User: What is the target?

Model: It is a membrane protein from Marinomonas ushuaiensis, or possibly one domain of it. The site spans several strands, their neighbouring loops and a helical segment.

User: Here is the target: MEVKRFDSAEPYDAKGHFNMSAMRLQGKGVTNLEDYWVGFSTFLPGGGADKASAPTGKVYVVLKGEMTVTSSDGEVILGQYDSCYLPPNTERSIENKTNNPVQMLVISPN

And here is the starting nanobody: QVQLQESGGGLVQPGGSLRLSCAASGTLFKYNVLGWYRQAPGKERELVASILGNGVKAYAESVEGRFTISRDNVKNTLYLQMNSLKPEDTAMYYCRDFDRESWGQGTQVTVSS

Structure prediction before any mutation:
């Protein structure tokens, strides 16, 4: 059992993201989890990620606030405890269009 | 647990300045999201400034250019420097730790001649 305390989490650089912080909770060398990783992202009002794709699929789970996710499949607003799956190579952008911070998990295979 | 206590409010004339402080009773996590809200009588509480542990900041349009949020992780203290104060800035000001879902008790700011 490998525990990661939130107070010990370290930020990582999330290219193409702005007005936000990203922390690695599990995997990617933070713990010995090798199959996937778990990030914790916080977006200030107006924060988000530029239009981009990744070779790995992503799951977003909103913990607090409302996050707008836009892809080739359209635009959705994710509220608290909503989640979405973005398949590999899906072009997307995300934006906090609200006046409050958004906190969400990011889960991705390596 | 983190408890938050605001201070530095008071009565000030238009155009004046105040510096609010928010002291945490426990250790602030250096990557916590911190912010200042305000609530005027009969109004909803609104976020006026926020700061990430990496120093990224955001401001409401109504205070941008006049207010500056900052944090001192050594002292476990959040600050709001308020310059060029206007009567519409009159409100109870609250600090918040979003990651711990904590609120302070509030400090009154009154801008009046």

How do they meet?

Model: All structures and binding effects here are computed rather than measured. Numbering runs sequentially along each chain, without an antibody scheme. The binder's CDR1 loop touches target F6, D7, E10 and M23, while CDR2 lies against target N19 to S21, T42 and L44. CDR3 reaches target K64, P101 and Q103.

User: The first mutant changes binder Y to R at position 31, S to D at position 50 and L to I at position 52. The tyrosine hydrogen-bonds to target E10, the serine grazes target L44, and the leucine rests on target M20, S21, T42 and L44. Is binding diminished?

Model: No, predicted binding is about the same, so the start remains the working design. Binder R31 forms a salt bridge with target E10, and binder I52 keeps the leucine's contacts. Losses elsewhere, including binder Y37's hydrogen bond to target N100, may offset the gains.

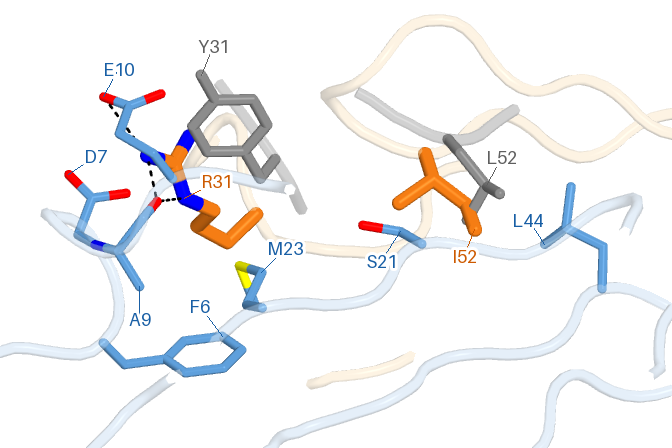
Y to R at position 31 and L to I at position 52 near target E10 and L44, with old side chains gray, new ones orange and target residues blue. In every panel, a dashed line is a polar contact in that particular model; the description keeps to bonds found in a majority of the models.

User: Take V to D at position 33 and R to L at position 100. The valine touches target T42 and P101, and the arginine pairs with target D7. Is this a gain-of-affinity mutant?

Model: No, predicted affinity falls sharply. No reliable bound arrangement emerges, so the new contacts are unknown. Burying a charge beside proline while removing a salt bridge is a plausible cause.

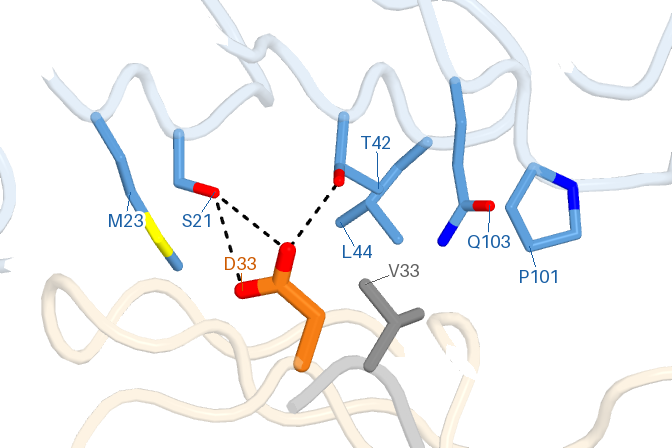
V to D at position 33, with target T42, L44 and P101.

User: Could F to M at position 98 and D to S at position 99 cost the binder some grip? The phenylalanine's backbone bonds to target K64, and the aspartate bonds to target Q103.

Model: Yes, the modelled grip loosens. Binder M98 still touches target P101, but its backbone now bonds to target Q103, and binder S99 only touches target F6. Losing the ring, the acid or both may matter.

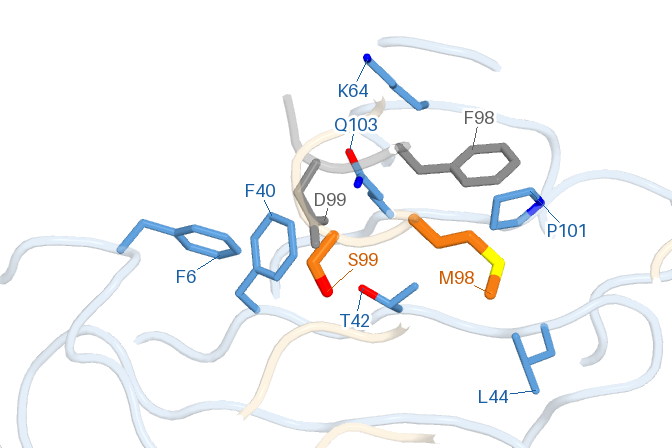
F to M at position 98 and D to S at position 99, near target K64, P101 and Q103.

User: Consider Y to N at position 31 and D to E at position 99, where the old residues hydrogen-bond to target E10 and Q103 respectively. Is binding diminished?

Model: No, predicted binding is enhanced, and this becomes the working design. Binder N31 bonds to the backbone of target F6 and A9, and binder K30 now engages target D7. Binder E99 keeps the bond to target Q103 and adds a salt bridge to target K64. The small amide probably lets CDR1 settle closer, though either change could contribute.

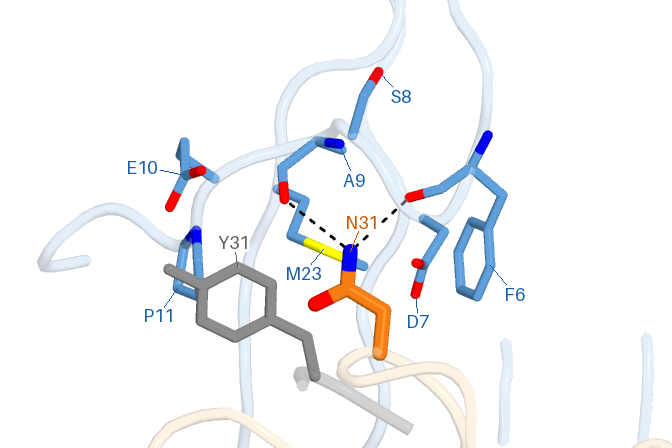
Y to N at position 31, beside target F6, D7 and A9.

User: Do S to L at position 50 and A to F at position 58 bring a gain in affinity? Both old residues sit by target L44.

Model: No, they reduce predicted affinity. The binder shifts, placing its L50 on target P101 and its F58 on target M20, S21, T42 and L44. Binder K30 loses its bonds to target D7, suggesting that the added bulk displaces CDR1.

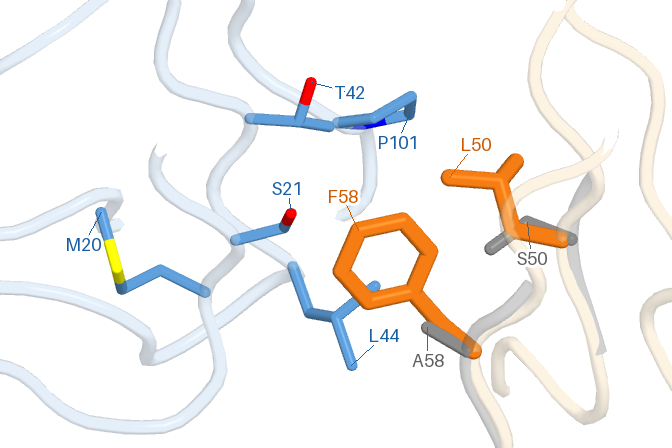
A to F at position 58 and S to L at position 50 near target L44 and P101, with the old binder overlaid on the new pose.

User: Could F to D at position 29 and E to D at position 99 weaken the grip? The ring lies against target D7, and the glutamate engages target K64 and Q103.

Model: Yes, the predicted grip loosens greatly. Binder D29 puts a negative charge beside target D7, and binder K30 loses its hold there. Binder D99 keeps only the bond to target Q103. Repulsion between the neighbouring acids is a likely contributor.

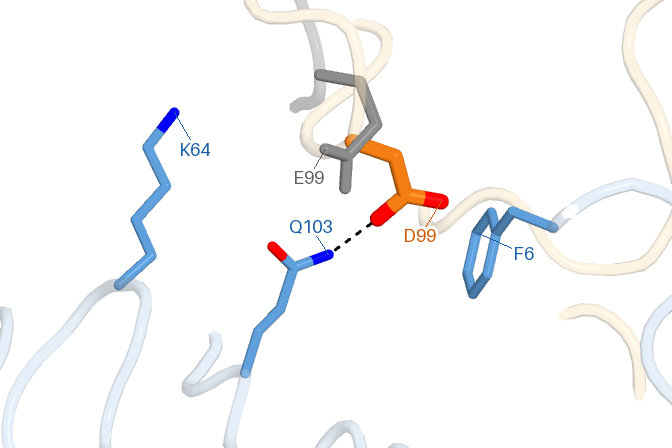
E to D at position 99, with target F6, K64 and Q103.

User: Next come N to Y at position 31 and L to F at position 52. The asparagine bonds to the target backbone, and the leucine nestles by target T42 and L44. Is binding diminished?

Model: Yes, predicted binding is greatly diminished. The binder repositions, its Y31 resting on target E10 and P11 without those backbone bonds, and its F52 missing target T42. The rings may be too large for the previous fit.

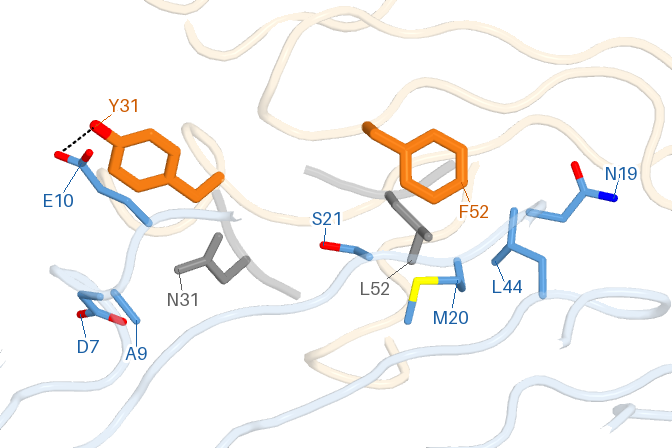
N to Y at position 31 and L to F at position 52, near target E10, M20 and L44.

User: Is K to H at position 30, with S to M at position 50, a gain-of-affinity pair? The lysine engages target D7, A9 and E10, while the serine skims target L44 and P45.

Model: No, computed affinity drops. Binder M50 reaches target L44, P45 and P101, but binder H30 retains only target D7. Histidine is shorter and mostly neutral, which probably explains the lost salt bridge to target E10.

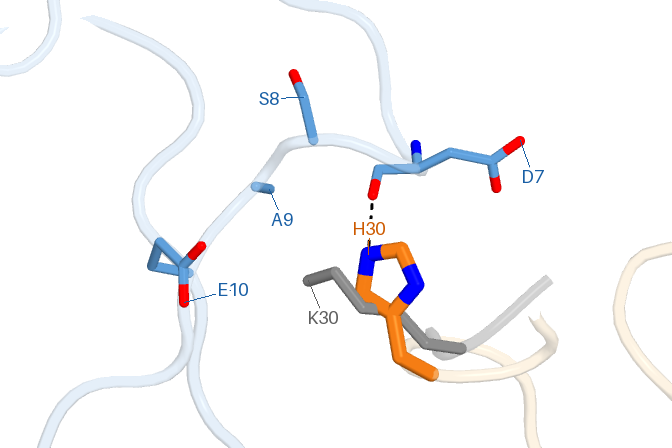
K to H at position 30, beside target D7, A9 and E10.

User: Could N to L at position 32 and E to L at position 99 cost some grip? The asparagine brushes target F6, and the glutamate bonds to target K64 and Q103.

Model: Yes, the modelled grip loosens. Binder L32 finds no lasting partner, and binder L99 lies against target F6 and F40. That hydrophobic contact apparently cannot replace the polar bonds lost here and at binder K30.

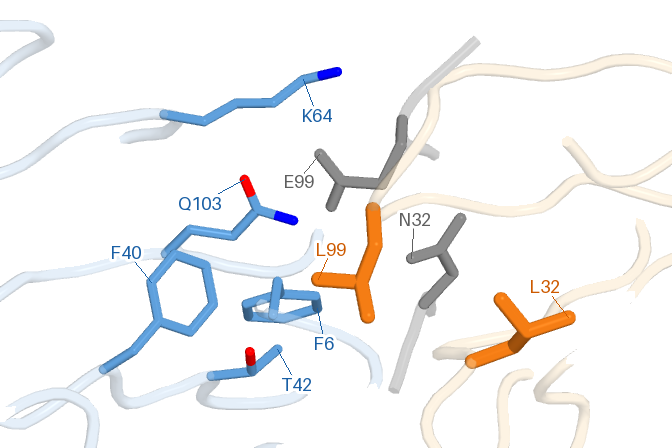
E to L at position 99 and N to L at position 32, near target F6, F40 and K64.

User: Is binding diminished by F to S at position 29 and V to I at position 33? The old residues touch target D7 and P101 respectively.

Model: Yes, predicted binding is much weaker. Binder I33 adds contact with target T42, but binder S29 makes no stable contact, and binder K30 loses a bond to target D7. The phenylalanine may help hold CDR1 in place.

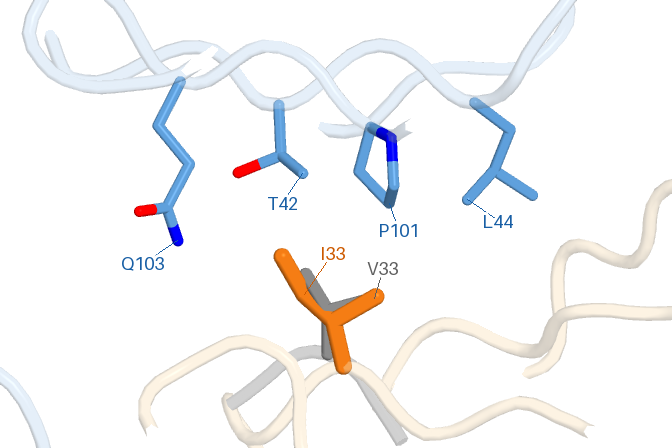
V to I at position 33, with target T42, L44 and P101.

User: Do S to E at position 50 and F to L at position 98 raise affinity? The serine hardly reaches target L44, and the phenylalanine meets target K64 and P101.

Model: No, they greatly reduce predicted affinity. Both new residues touch target P101, while binder V33 loses that contact and hydrogen bonds to target K64 and N100 disappear. A glutamate against nonpolar surface may be costly, as may losing the ring.

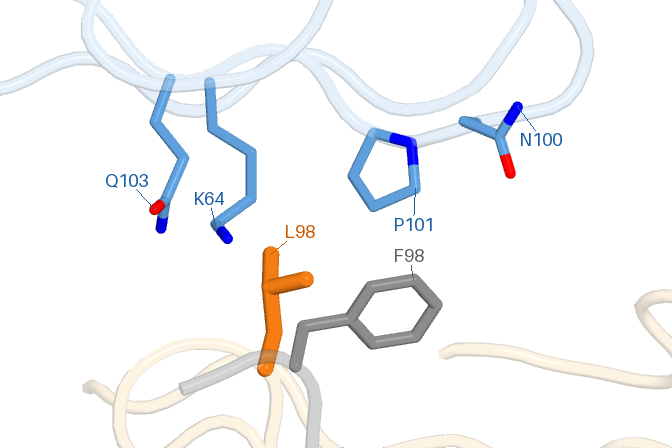
F to L at position 98, near target K64, P101 and Q103.

User: Could V to F at position 33 and N to S at position 54 loosen the grip? The valine touches target P101, and the asparagine contacts target P11, S21 and the M20 backbone.

Model: Yes, the computed grip is far looser. Binder F33 spreads over target T42, L44 and P101, while binder S54 loses steady contact. The ring may crowd the interface, and serine may be too short to reach.

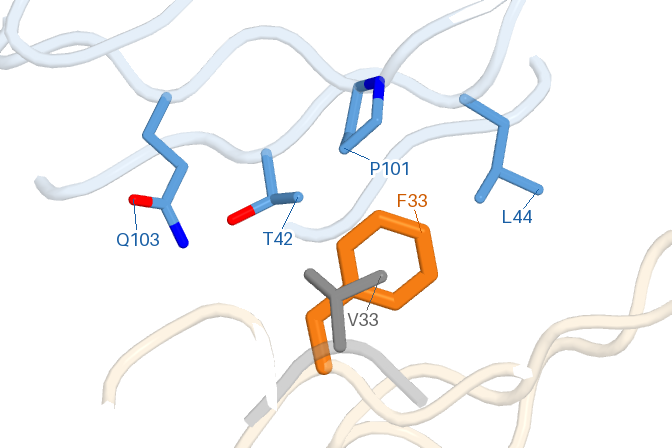
V to F at position 33, with target T42, L44 and P101.

User: Now take A to D at position 58 and E to D at position 99. The alanine touches target L44, and the glutamate pairs with target K64. Is binding diminished?

Model: No, predicted binding is essentially undiminished, and the working design stays as it is. Binder D58 touches target L44 and P45. Binder D99 bonds to target Q103 and, through its backbone, to target K64, suggesting that its salt bridge is dispensable.

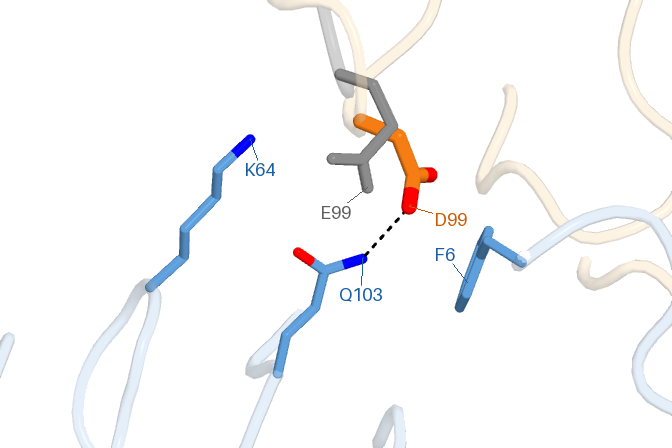
E to D at position 99, beside target K64 and Q103.

User: Is N to I at position 31, with S to T at position 50, a gain-of-affinity pair? The asparagine bonds to target F6 and A9, and the serine grazes target L44.

Model: No, predicted affinity falls steeply. Binder T50 rests on target L44, but binder I31 has no stable contact, and binder K30 loses bonds to target D7 and A9. Isoleucine's side chain cannot hydrogen-bond, which probably helps unseat the loop.

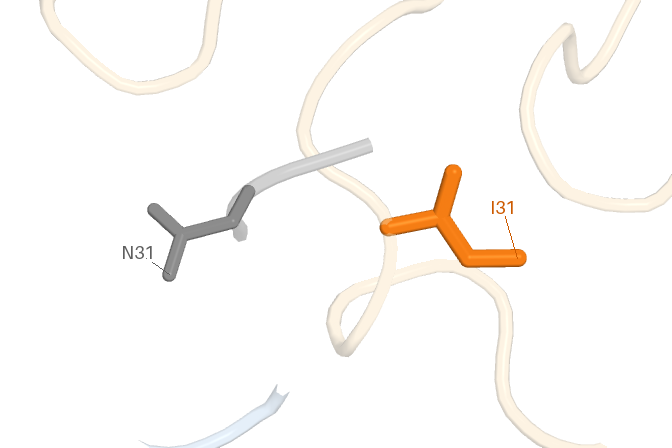
N to I at position 31, with the old binder overlaid on the new pose and no target residue near enough to draw.

User: Could L to V at position 52 and E to D at position 99 cost some grip? The leucine touches target M20, S21, T42 and L44, and the glutamate engages target K64 and Q103.

Model: No, the predicted grip tightens, and both changes enter the working design. Binder V52 gives up only target M20, binder V33 gains target T42, and binder D99 hydrogen-bonds to both of the glutamate's partners. Since the earlier mutants restoring this aspartate show no gain, the smaller valine may be helping the surfaces fit.

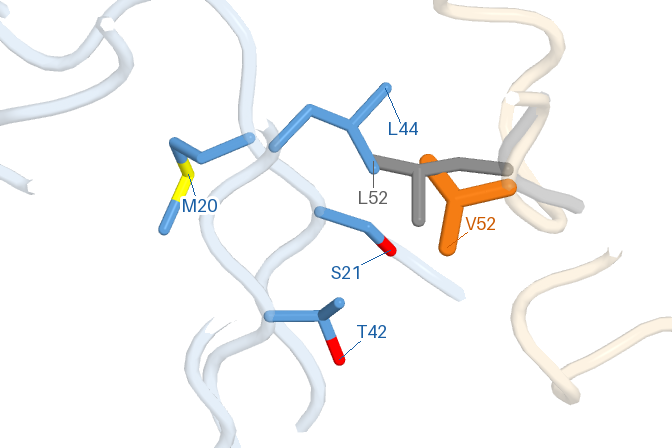
L to V at position 52, with target M20, S21, T42 and L44.

User: Consider N to K at position 31, D to E at position 99 and E to D at position 101. The asparagine bonds to target F6 and A9, and both acids engage target K64. Is binding diminished?

Model: Yes, modelled binding is greatly diminished. Binder K31 bonds to target D7 and A9, but both acids lose target K64, and binder K30 loses its salt bridge to target E10. Disruption in two loops may add up.

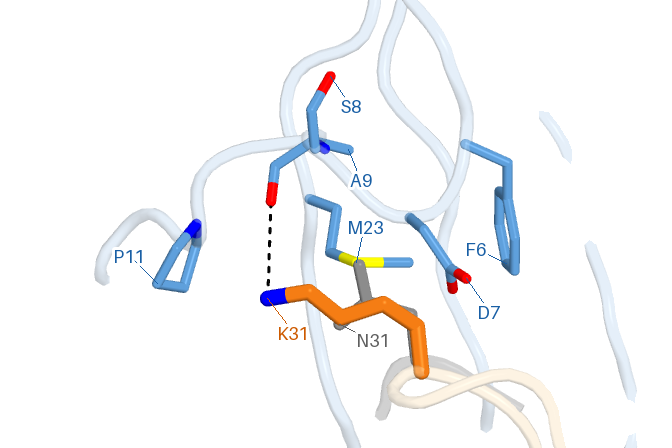
N to K at position 31, near target F6, D7 and A9.

User: Do N to F at position 31 and K to G at position 57 improve affinity? The asparagine holds the target backbone, while the lysine only brushes target L44.

Model: No, predicted affinity is far lower. Binder F31 touches target F6 and M23 without hydrogen bonds, binder K30 loses bonds too, and binder G57 makes little contact. Packing alone seems a poor substitute for the amide, though glycine may also loosen CDR2.

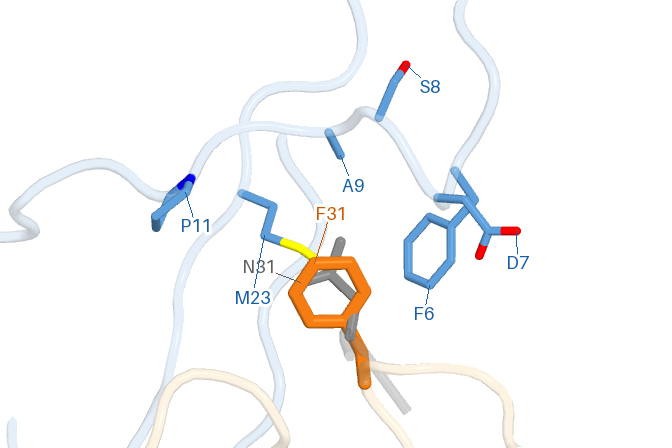
N to F at position 31, beside target F6, A9 and M23.

User: Could N to R at position 54, F to Y at position 98 and E to D at position 101 weaken the grip? The asparagine bonds to target M20's backbone, the phenylalanine lies on target K64 and P101, and the glutamate pairs with target K64.

Model: No, the computed grip tightens, and all three join the working design. Binder R54 forms a salt bridge with target E10 and bonds to target P11's backbone. Binder Y98 keeps the ring's contacts and adds a bond to target P101's backbone. These gains plausibly outweigh the salt bridge that binder D101 gives up.

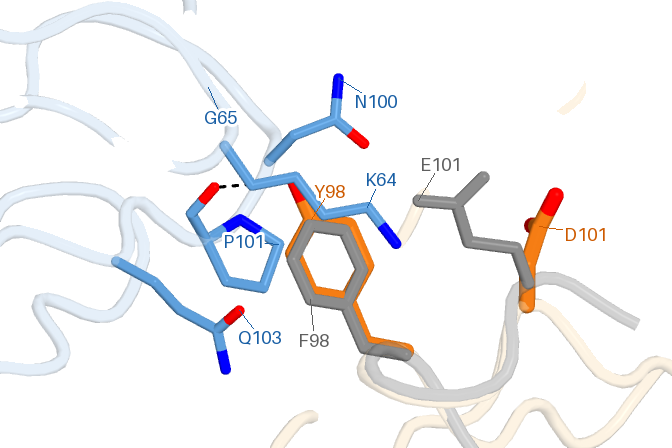
F to Y at position 98 and E to D at position 101, near target K64, P101 and Q103.

User: Is binding diminished by V to Y at position 52, R to E at position 96 and D to Q at position 101? The valine touches target S21, T42 and L44, the arginine sits near the positive target K64, and the aspartate has no regular partner.

Model: Yes, predicted binding is greatly diminished. Binder Y52 bonds to target T42 and binder Q101 touches target K64, but binder E96 finds no partner. Binder L47, S50 and R54 each lose a contact, so the tyrosine may wedge the surfaces apart.

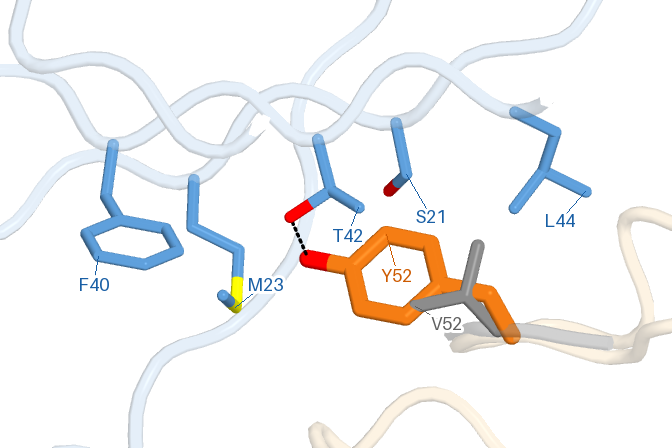
V to Y at position 52, with target S21, T42 and L44.

User: Which design comes out best overall?

Model: The working design does, with a confidently modelled interface and far better predicted binding than the start. It carries Y to N at position 31, L to V at position 52, N to R at position 54, F to Y at position 98 and E to D at position 101. Position 99 is back to aspartate.

Its sequence is: QVQLQESGGGLVQPGGSLRLSCAASGTLFKNNVLGWYRQAPGKERELVASIVGRGVKAYAESVEGRFTISRDNVKNTLYLQMNSLKPEDTAMYYCRDYDRDSWGQGTQVTVSS

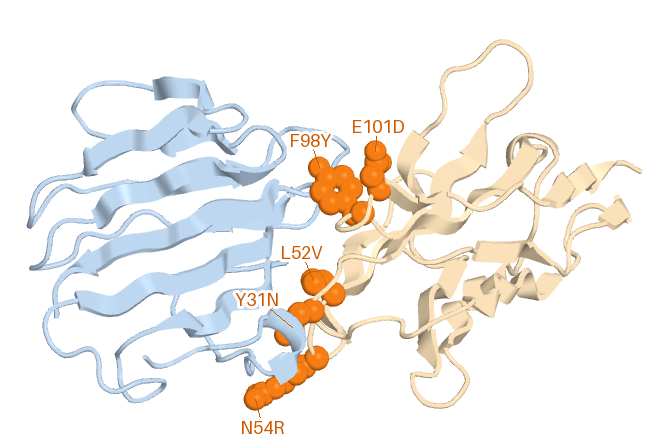
The final complex, with the target pale blue, the binder pale orange and side chains that differ from the start as orange spheres.

User: What does this target want from a binder?

Model: Every mutant combines changes, so individual preferences are inferences. Along the acidic target stretch from F6 to P11, the predictions favor a small amide at binder position 31 for backbone hydrogen bonds, a ring at 29, and positive side chains at 30 and 54 to pair with target E10.

Against target T42, L44 and P101, they favor compact binder residues: valine at 33 and 52, and serine at 50. Near target K64 and Q103, they favor an aromatic residue at binder position 98, tyrosine in the best design, and an acid at 99.

They disfavor acids at binder positions 29 and 33, rings at 33, 52 and 58, and hydrophobic replacements at 31 and 99. Above all, they favor keeping CDR1's hydrogen bonds, whose loss extra packing elsewhere repeatedly fails to repay.